The starting design was a 74-residue minibinder that lay against a largely helical face of its target, a GST C-terminal domain-containing protein.

Target sequence: MSSSLGPSFSILPTSMTRRASSWKEPAARAQVISWVMWQMGSGPYLGGGFGHFYNYAPVKIEYAVNRFTFETKRQFDVLNNQLKDGRPYLCGDEYTLADIMIWPWYGILALGKMYGDAKTFLDIEESYPHVMKWAHRIAAREPVVRGKKVNKTWGPKEGQLRERHARSDFDTRTEDKLNPDP

Starting binder sequence: MDNFDFEDYLRRIREAETQDELEVLIVQVSMEMPELWGIGAYQDPEKDRQLRQLYLMILRKLMAIFFGIDVDNS

Structure prediction before any mutation:
Amino acid sequence: MSSSLGPSFSILPTSMTRRASSWKEPAARAQVISWVMWQMGSGPYLGGGFGHFYNYAPVKIEYAVNRFTFETKRQFDVLNNQLKDGRPYLCGDEYTLADIMIWPWYGILALGKMYGDAKTFLDIEESYPHVMKWAHRIAAREPVVRGKKVNKTWGPKEGQLRERHARSDFDTRTEDKLNPDP
Amino acid sequence: MDNFDFEDYLRRIREAETQDELEVLIVQVSMEMPELWGIGAYQDPEKDRQLRQLYLMILRKLMAIFFGIDVDNS
């Protein structure tokens, strides 16, 4: 009920009326901006945190991977809960800037196209079914299809320390590998 | 030529006028930037700076389209 506070942040200048988008409505604008801000705050922990330590780091640090895994799963839970009422897009029935900005990270990851086998590692298919539906819906958009068409698979060439090798590198039979305390 | 062409992205972003064109570009730039704000800056600081610039340019143009903030730029 009390989520409608965005009007005080909105400006509706009359000089822009000829080109104004329907997205100029204050409550709709505030919701879209809030999700863009969510992405700006959350994305660095996904990419610079989880993505880096899980997939790209030359040295595997189990504690760092575990901490960013928890944060990443929390972020997916936020998205899944937003989508669980059957809405097709993050802000409702209309595709908005929120979807455009969030999908290239969380949607691509959910589809298994980023950070190696992270989709399986994070259990995304079973844990976040509403995100999966949303990810597939946007993946089918023509501009997204065109954006994904590159000469090779998405993401960088496989690095020196791949995840298949990183997990088994902890075959040292240490307690921190088998069942580390948080 | 490597697989990242900054000047080509600059030109394409500058010439883009529609949501669809910018949607293509944000997907492509995001795939160049898998470690958003991340450790990549230590490995290749210039490429990291360039990718951040491209990302923000796309975002600014999308903001103009969705909110009409900068309609006089067209």
């Amino acid at each position: 009920m009390s989520s409608s506070l965005g009007p005080s942040f909105s400006i509706l200048p009359t000089s822009m009326t000829r080109r104004a988008s329907s997205w100029k409505e204050p409550a709709a604008r505030a919701q879209v901006i809030s999700w863009v801000m969510w992405q700006m705050g959350s994305g660095p922990y996904l990419g610079g945190g989880f993505g880096h330590f899980y997939n790209y780091a030359p040295v595997k640090i189990e504690y760092a991977v575990n901490r960013f895994t928890f944060e990443t799963k929390r972020q997916f839970d936020v998205l899944n809960n937003q989508l669980k009422d059957g809405r097709p897009y993050l802000c409702g029935d209309e595709y908005t800037l929120a979807d455009i900005m969030i999908w290239p990270w969380y949607g691509i990851l959910a589809l298994g196209k980023m950070y190696g086998d992270a989709k399986t590692f994070l259990d995304i298919e079973e844990s976040y079914p509403h995100v999966m539906k949303w990810a597939h819906r946007i993946a089918a958009r023509e501009p997204v299809v065109r954006g994904k068409k590159v000469n090779k698979t998405w993401g960088p060439k496989e690095g020196q320390l791949r995840e298949r090798h990183a997990r088994s590198d902890f075959d040292t039979r240490t307690e921190d590998k088998l069942n580390p305390d948080p | 030529m490597d697989n990242f062409d900054f000047e080509d992205y600059l030109r394409r972003i500058r010439e883009a006028e529609t949501q669809d064109e910018l949607e293509v570009l944000i997907v492509q730039v995001s795939m160049e930037m898998p470690e958003l704000w991340g450790i990549g800056a230590y490995q290749d600081p210039e490429k990291d700076r360039q990718l951040r610039q491209l990302y923000l340019m796309i975002l600014r143009k999308l903001m103009a389209i969705f909110f009409g903030i900068d309609v006089d730029n067209s």

At one end of the binder's second helix, E23 formed a salt bridge with target R141 and a hydrogen bond to target Y95. Farther along, S30, M33 and L36 gathered around target W105, and E35 hydrogen-bonded to target H52. From the binder's third helix, Y55 hydrogen-bonded to target Q39, while L59, L62, F66 and F67 covered a mostly nonpolar patch including target W23, L97, I100 and M101. All structures and binding outcomes here are computational estimates, and none has been measured.

The first variant, I39->L, was predicted to be harmless but brought no gain. Isoleucine and leucine are nonpolar isomers, and both rested against target H52 from the binder's second helix. The starting design remained the running best.

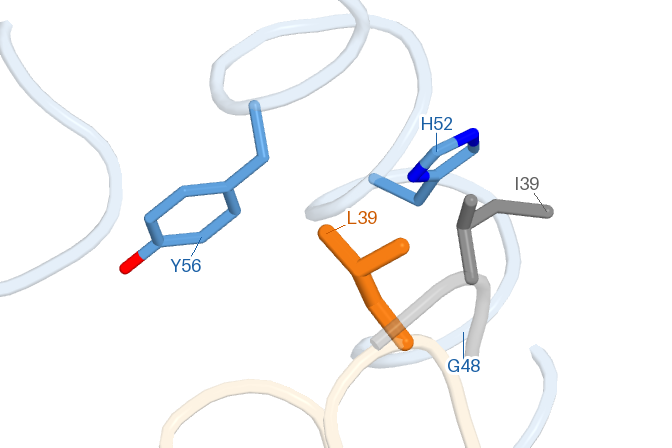
I39->L beside target G48, H52 and Y56, with the old side chain in gray, the new one in orange and the target's residues in blue. Each close-up shows one of several predicted models, with close polar atoms joined by dashes; the description keeps to bonds found in a majority of the models.

Substituting M31->S in the second helix also left the score about level. Methionine had touched target I108 and W154, whereas the short, polar serine reached only W154. The I108 contact apparently contributed little, and the substitution was not kept.

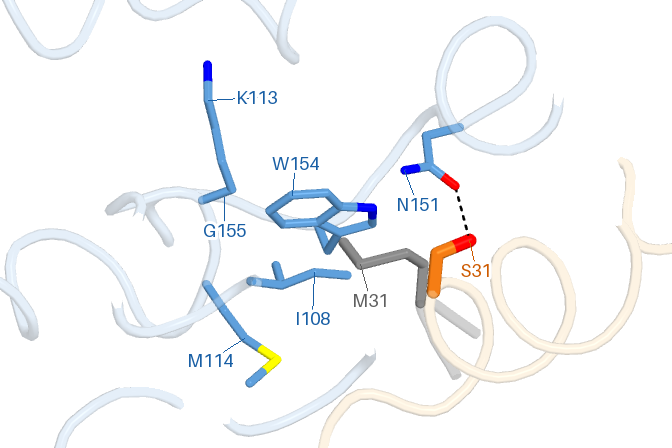
M31->S with nearby target residues, including I108, M114, N151 and W154.

The calculation was indifferent to Q43->V. This binder loop position had no lasting contact with the target as either residue. A backbone hydrogen bond appeared between binder W37 and target G48 without a net benefit, so glutamine stayed.

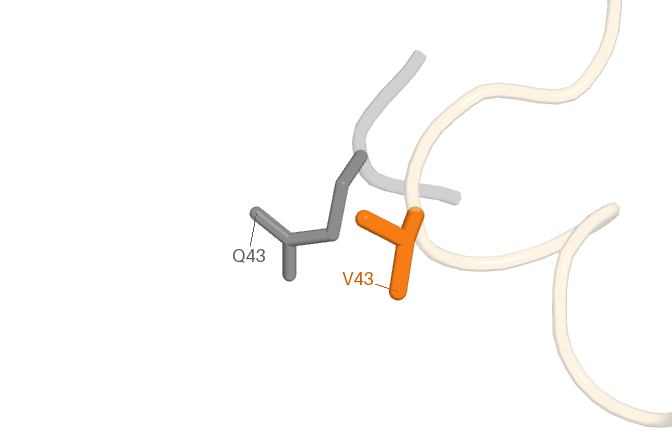
Q43->V, with no target residue near enough to be drawn.

In the third helix, F66->L was predicted to stabilize the complex. Phenylalanine had spread across target W23, T96, L97 and I100, and the smaller leucine kept only W23 and L97. The binder shifted, however, bringing its I26 against target W105 and its V27 against target W103, while its S30 hydrogen-bonded to the backbone of target P104. Trimming the bulky ring may have let the second helix settle more comfortably. This variant became the running best.

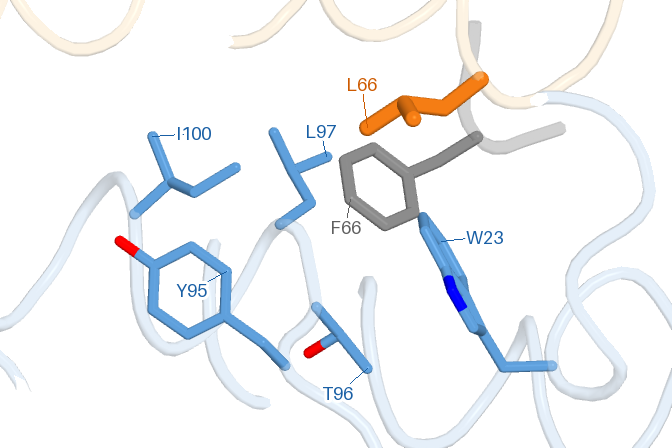
F66->L alongside target W23, Y95, T96, L97 and I100.

Built on that design, E23->K was strongly disfavored by the calculation and was discarded. Glutamate's salt bridge to target R141 and hydrogen bond to target Y95 disappeared, as did its packing against target P143 and V144. Lysine touched only target I100, and as the binder moved, its nearby Q19, D20 and V24 also lost contacts. Placing a positive charge beside an arginine probably turned an attraction into a repulsion.

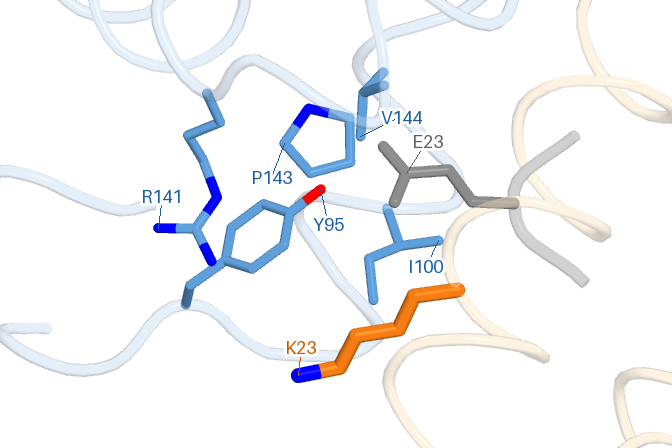
E23->K shown with target Y95, I100, R141, P143 and V144.

Another charge reversal, E35->K, was predicted to destabilize the complex severely. Glutamate had lain against target G47, H52 and Y56, with a hydrogen bond to H52 and a backbone-to-backbone one to target G48. Lysine merely grazed Y56, and the binder shifted so that its I26 left target M101, P104 and W105. The long, positive side chain seemed unable to take glutamate's place, and E35 was retained.

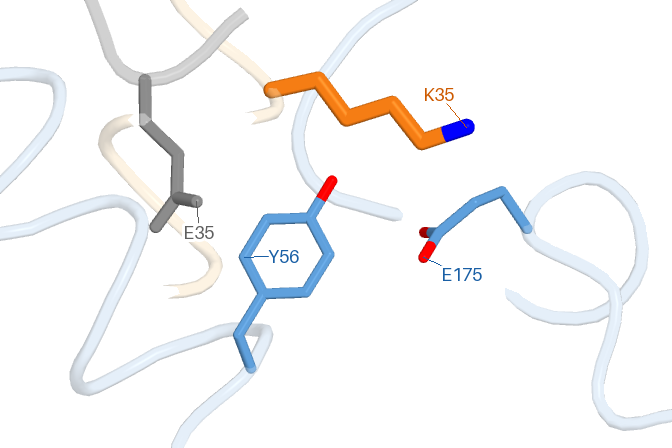
E35->K near target Y56 and E175, with the old binder superimposed on the new pose.

L51->M, in the third helix, was neither favored nor disfavored. Leucine had made no consistent contact, while the longer methionine reached target W105. Methionine often sits well against aromatic rings, but this added contact did not displace the running best.

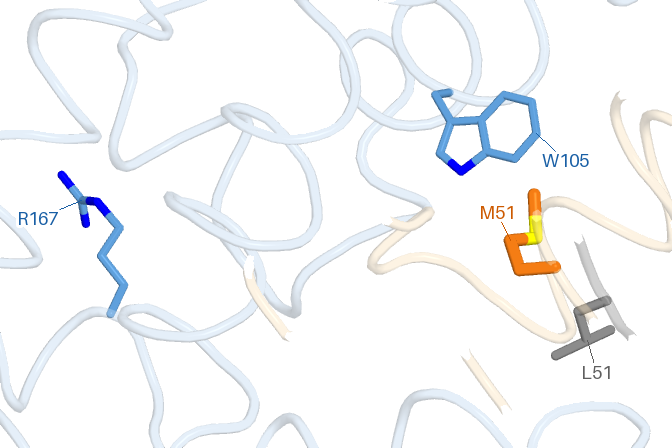
A close view of L51->M with target W105 and R167.

The variant carrying F4->E was far inferior by the score and was dropped. Neither residue engaged the target steadily from this loop near the binder's amino terminus. Elsewhere, binder M33 lost a backbone hydrogen bond to target W105, while binder Q28 and P34 gained contacts with target V150 and Y115, respectively. These changes did not readily explain so large a penalty, though phenylalanine might have supported the binder's own fold.

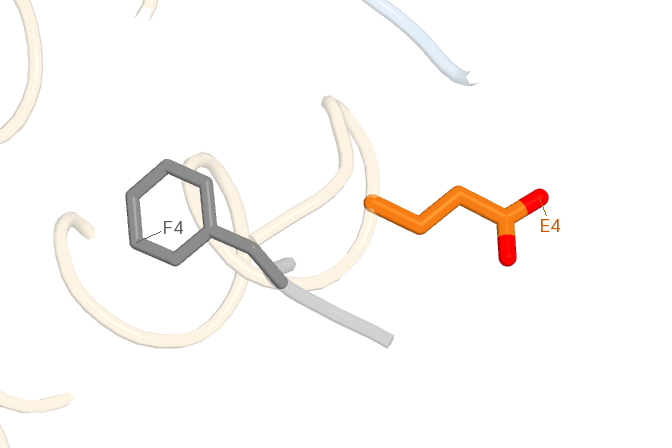
F4->E with the old binder overlaid on the new pose and no target residue close enough to appear.

With M63->L, predicted binding was essentially unchanged. Methionine in the third helix had only brushed target L97, and leucine packed against it more fully. The closer nonpolar contact earned no clear advantage, so M63 remained.

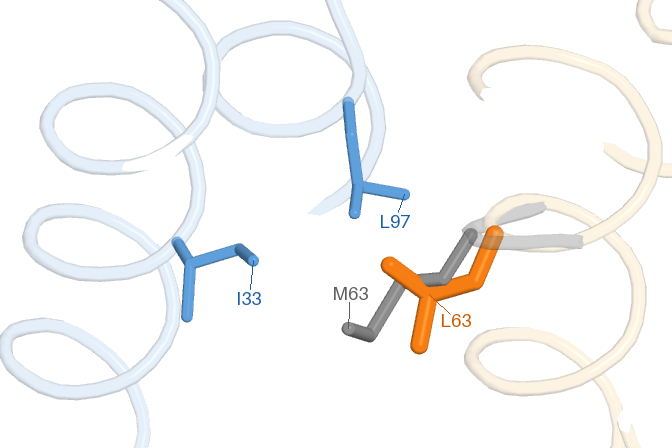
M63->L next to target I33 and L97.

E35->N was predicted to be very harmful and was not adopted. Asparagine preserved the hydrogen bond to target H52 and the packing against H52 and Y56, but lost the contact with target G47 and the backbone bond to target G48. Binder S30 and M33 also gave up their hydrogen bonds to target P104 and W105. Together with the lysine result, this suggested that bonding to H52 was not enough, and that glutamate's length, negative charge or both mattered.

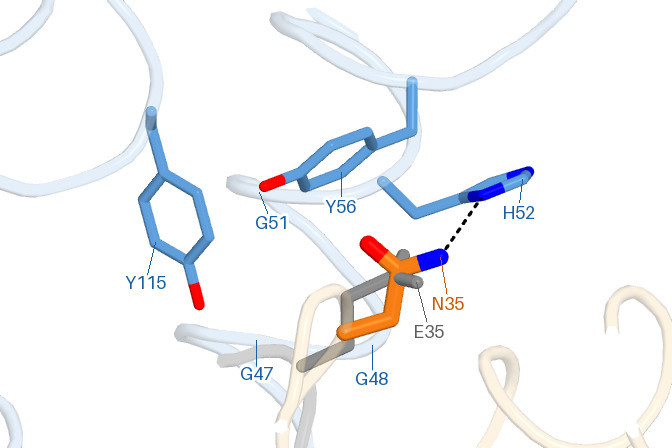
E35->N amid target G47, G48, G51, H52, Y56 and Y115.

M31->Q came out about even with the running best. In that design methionine leaned on target K148, whereas glutamine's amide hydrogen-bonded to the backbone of target G147. As with serine, a polar residue was tolerated, suggesting that this position made few demands. Methionine was left in place.

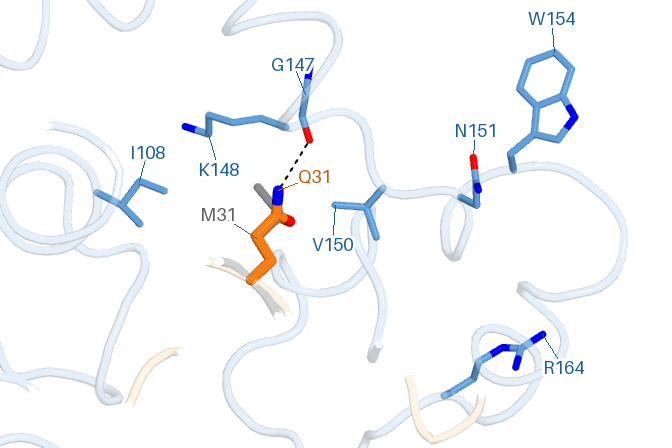
M31->Q and its target neighbors, among them I108, G147, K148 and W154.

Y55->E, in the third helix, was heavily disfavored by the calculation. Tyrosine had hydrogen-bonded to target Q39 while packing against target M40, M101 and W105. Glutamate formed hydrogen bonds to Q39 and W105 but lost the packing, and the binder shifted, with its I26, M33 and P34 losing contacts too. A charged group was probably a poor replacement for an aromatic ring among methionines and a tryptophan. Tyrosine stayed.

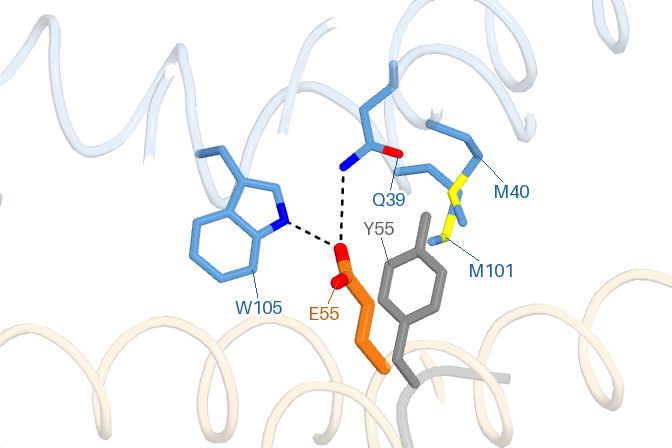
Y55->E drawn with target Q39, M40, M101 and W105.

V24->F, in the second helix, was inferior by the score and was set aside. Valine had sat against target P143 and R146. Phenylalanine kept R146 and reached target G147 and V150, but gave up P143. The compact valine may simply have fitted this stretch of target helix better than a broad ring did.

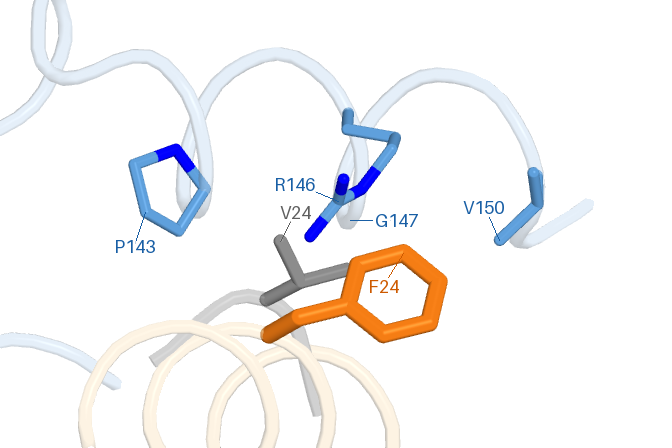
V24->F beside target P143, R146, G147 and V150.

The prediction for N3->D was neutral. Asparagine in the binder's amino-terminal loop had no regular partner, whereas aspartate formed a salt bridge with target K152. Exposed charge pairs often yield little because water already solvates both partners, which may have applied here. The substitution was not carried forward.

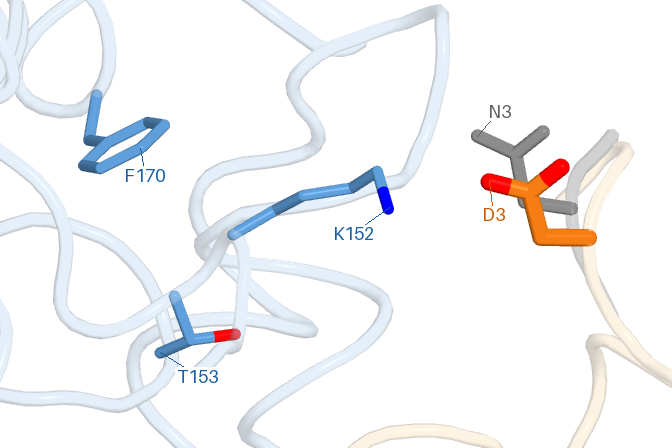
N3->D in the vicinity of target K152, T153 and F170.

P34->L was predicted to be helpful. Proline in the second helix had touched target Y56 and M114, with a backbone hydrogen bond to target Y115. Leucine kept that bond and M114, left Y56, and packed against target L46, W105 and Y115. As the binder shifted, its S30 traded a hydrogen bond to the backbone of target P104 for one to W105, and its I26 left both those residues. Binder E23 and Q28 gained contacts with target I100 and V150, respectively. Leucine probably filled this nonpolar site better, and removing proline may also have eased the helix. This variant became the running best.

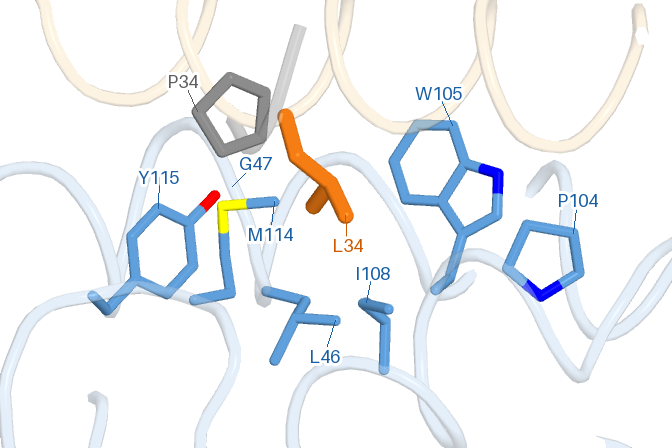
P34->L with surrounding target residues, including L46, W105, M114 and Y115.

The design carrying F66->L and P34->L was the best overall and was far superior to the starting design by the score, with a confidently predicted interface.

Final binder sequence: MDNFDFEDYLRRIREAETQDELEVLIVQVSMEMLELWGIGAYQDPEKDRQLRQLYLMILRKLMAILFGIDVDNS

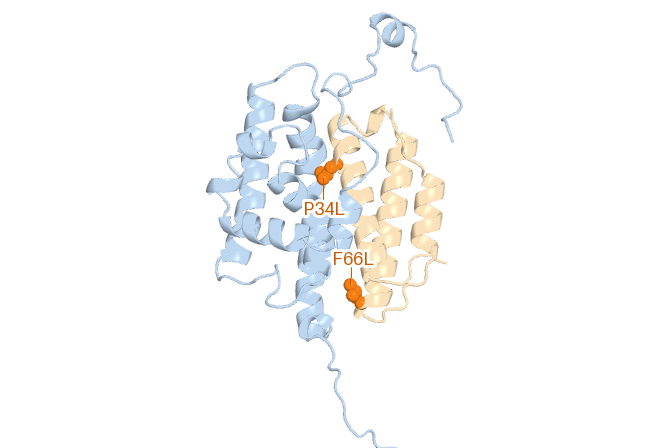
The whole final complex, with the target pale blue, the binder pale orange and its substituted side chains L34 and L66 as orange spheres.

The predictions favored a binder with glutamate at position 23 to meet target R141 and Y95, and tyrosine at 55 to combine a hydrogen bond to target Q39 with packing against target M40 and M101. They preferred leucine over proline at 34, among target L46, W105, M114 and Y115, and leucine over phenylalanine at 66, beside target W23 and L97. Glutamate was also favored at 35, although it was tested before P34->L, after which it rested against target W154 instead of H52. The calculation disfavored lysine at binder position 23, lysine or asparagine at 35, glutamate at 4 or 55, and a bulky ring in place of valine at 24. Binder positions 3, 31, 39, 43, 51 and 63 tolerated the substitutions tried, and an added contact there was not enough to improve predicted binding.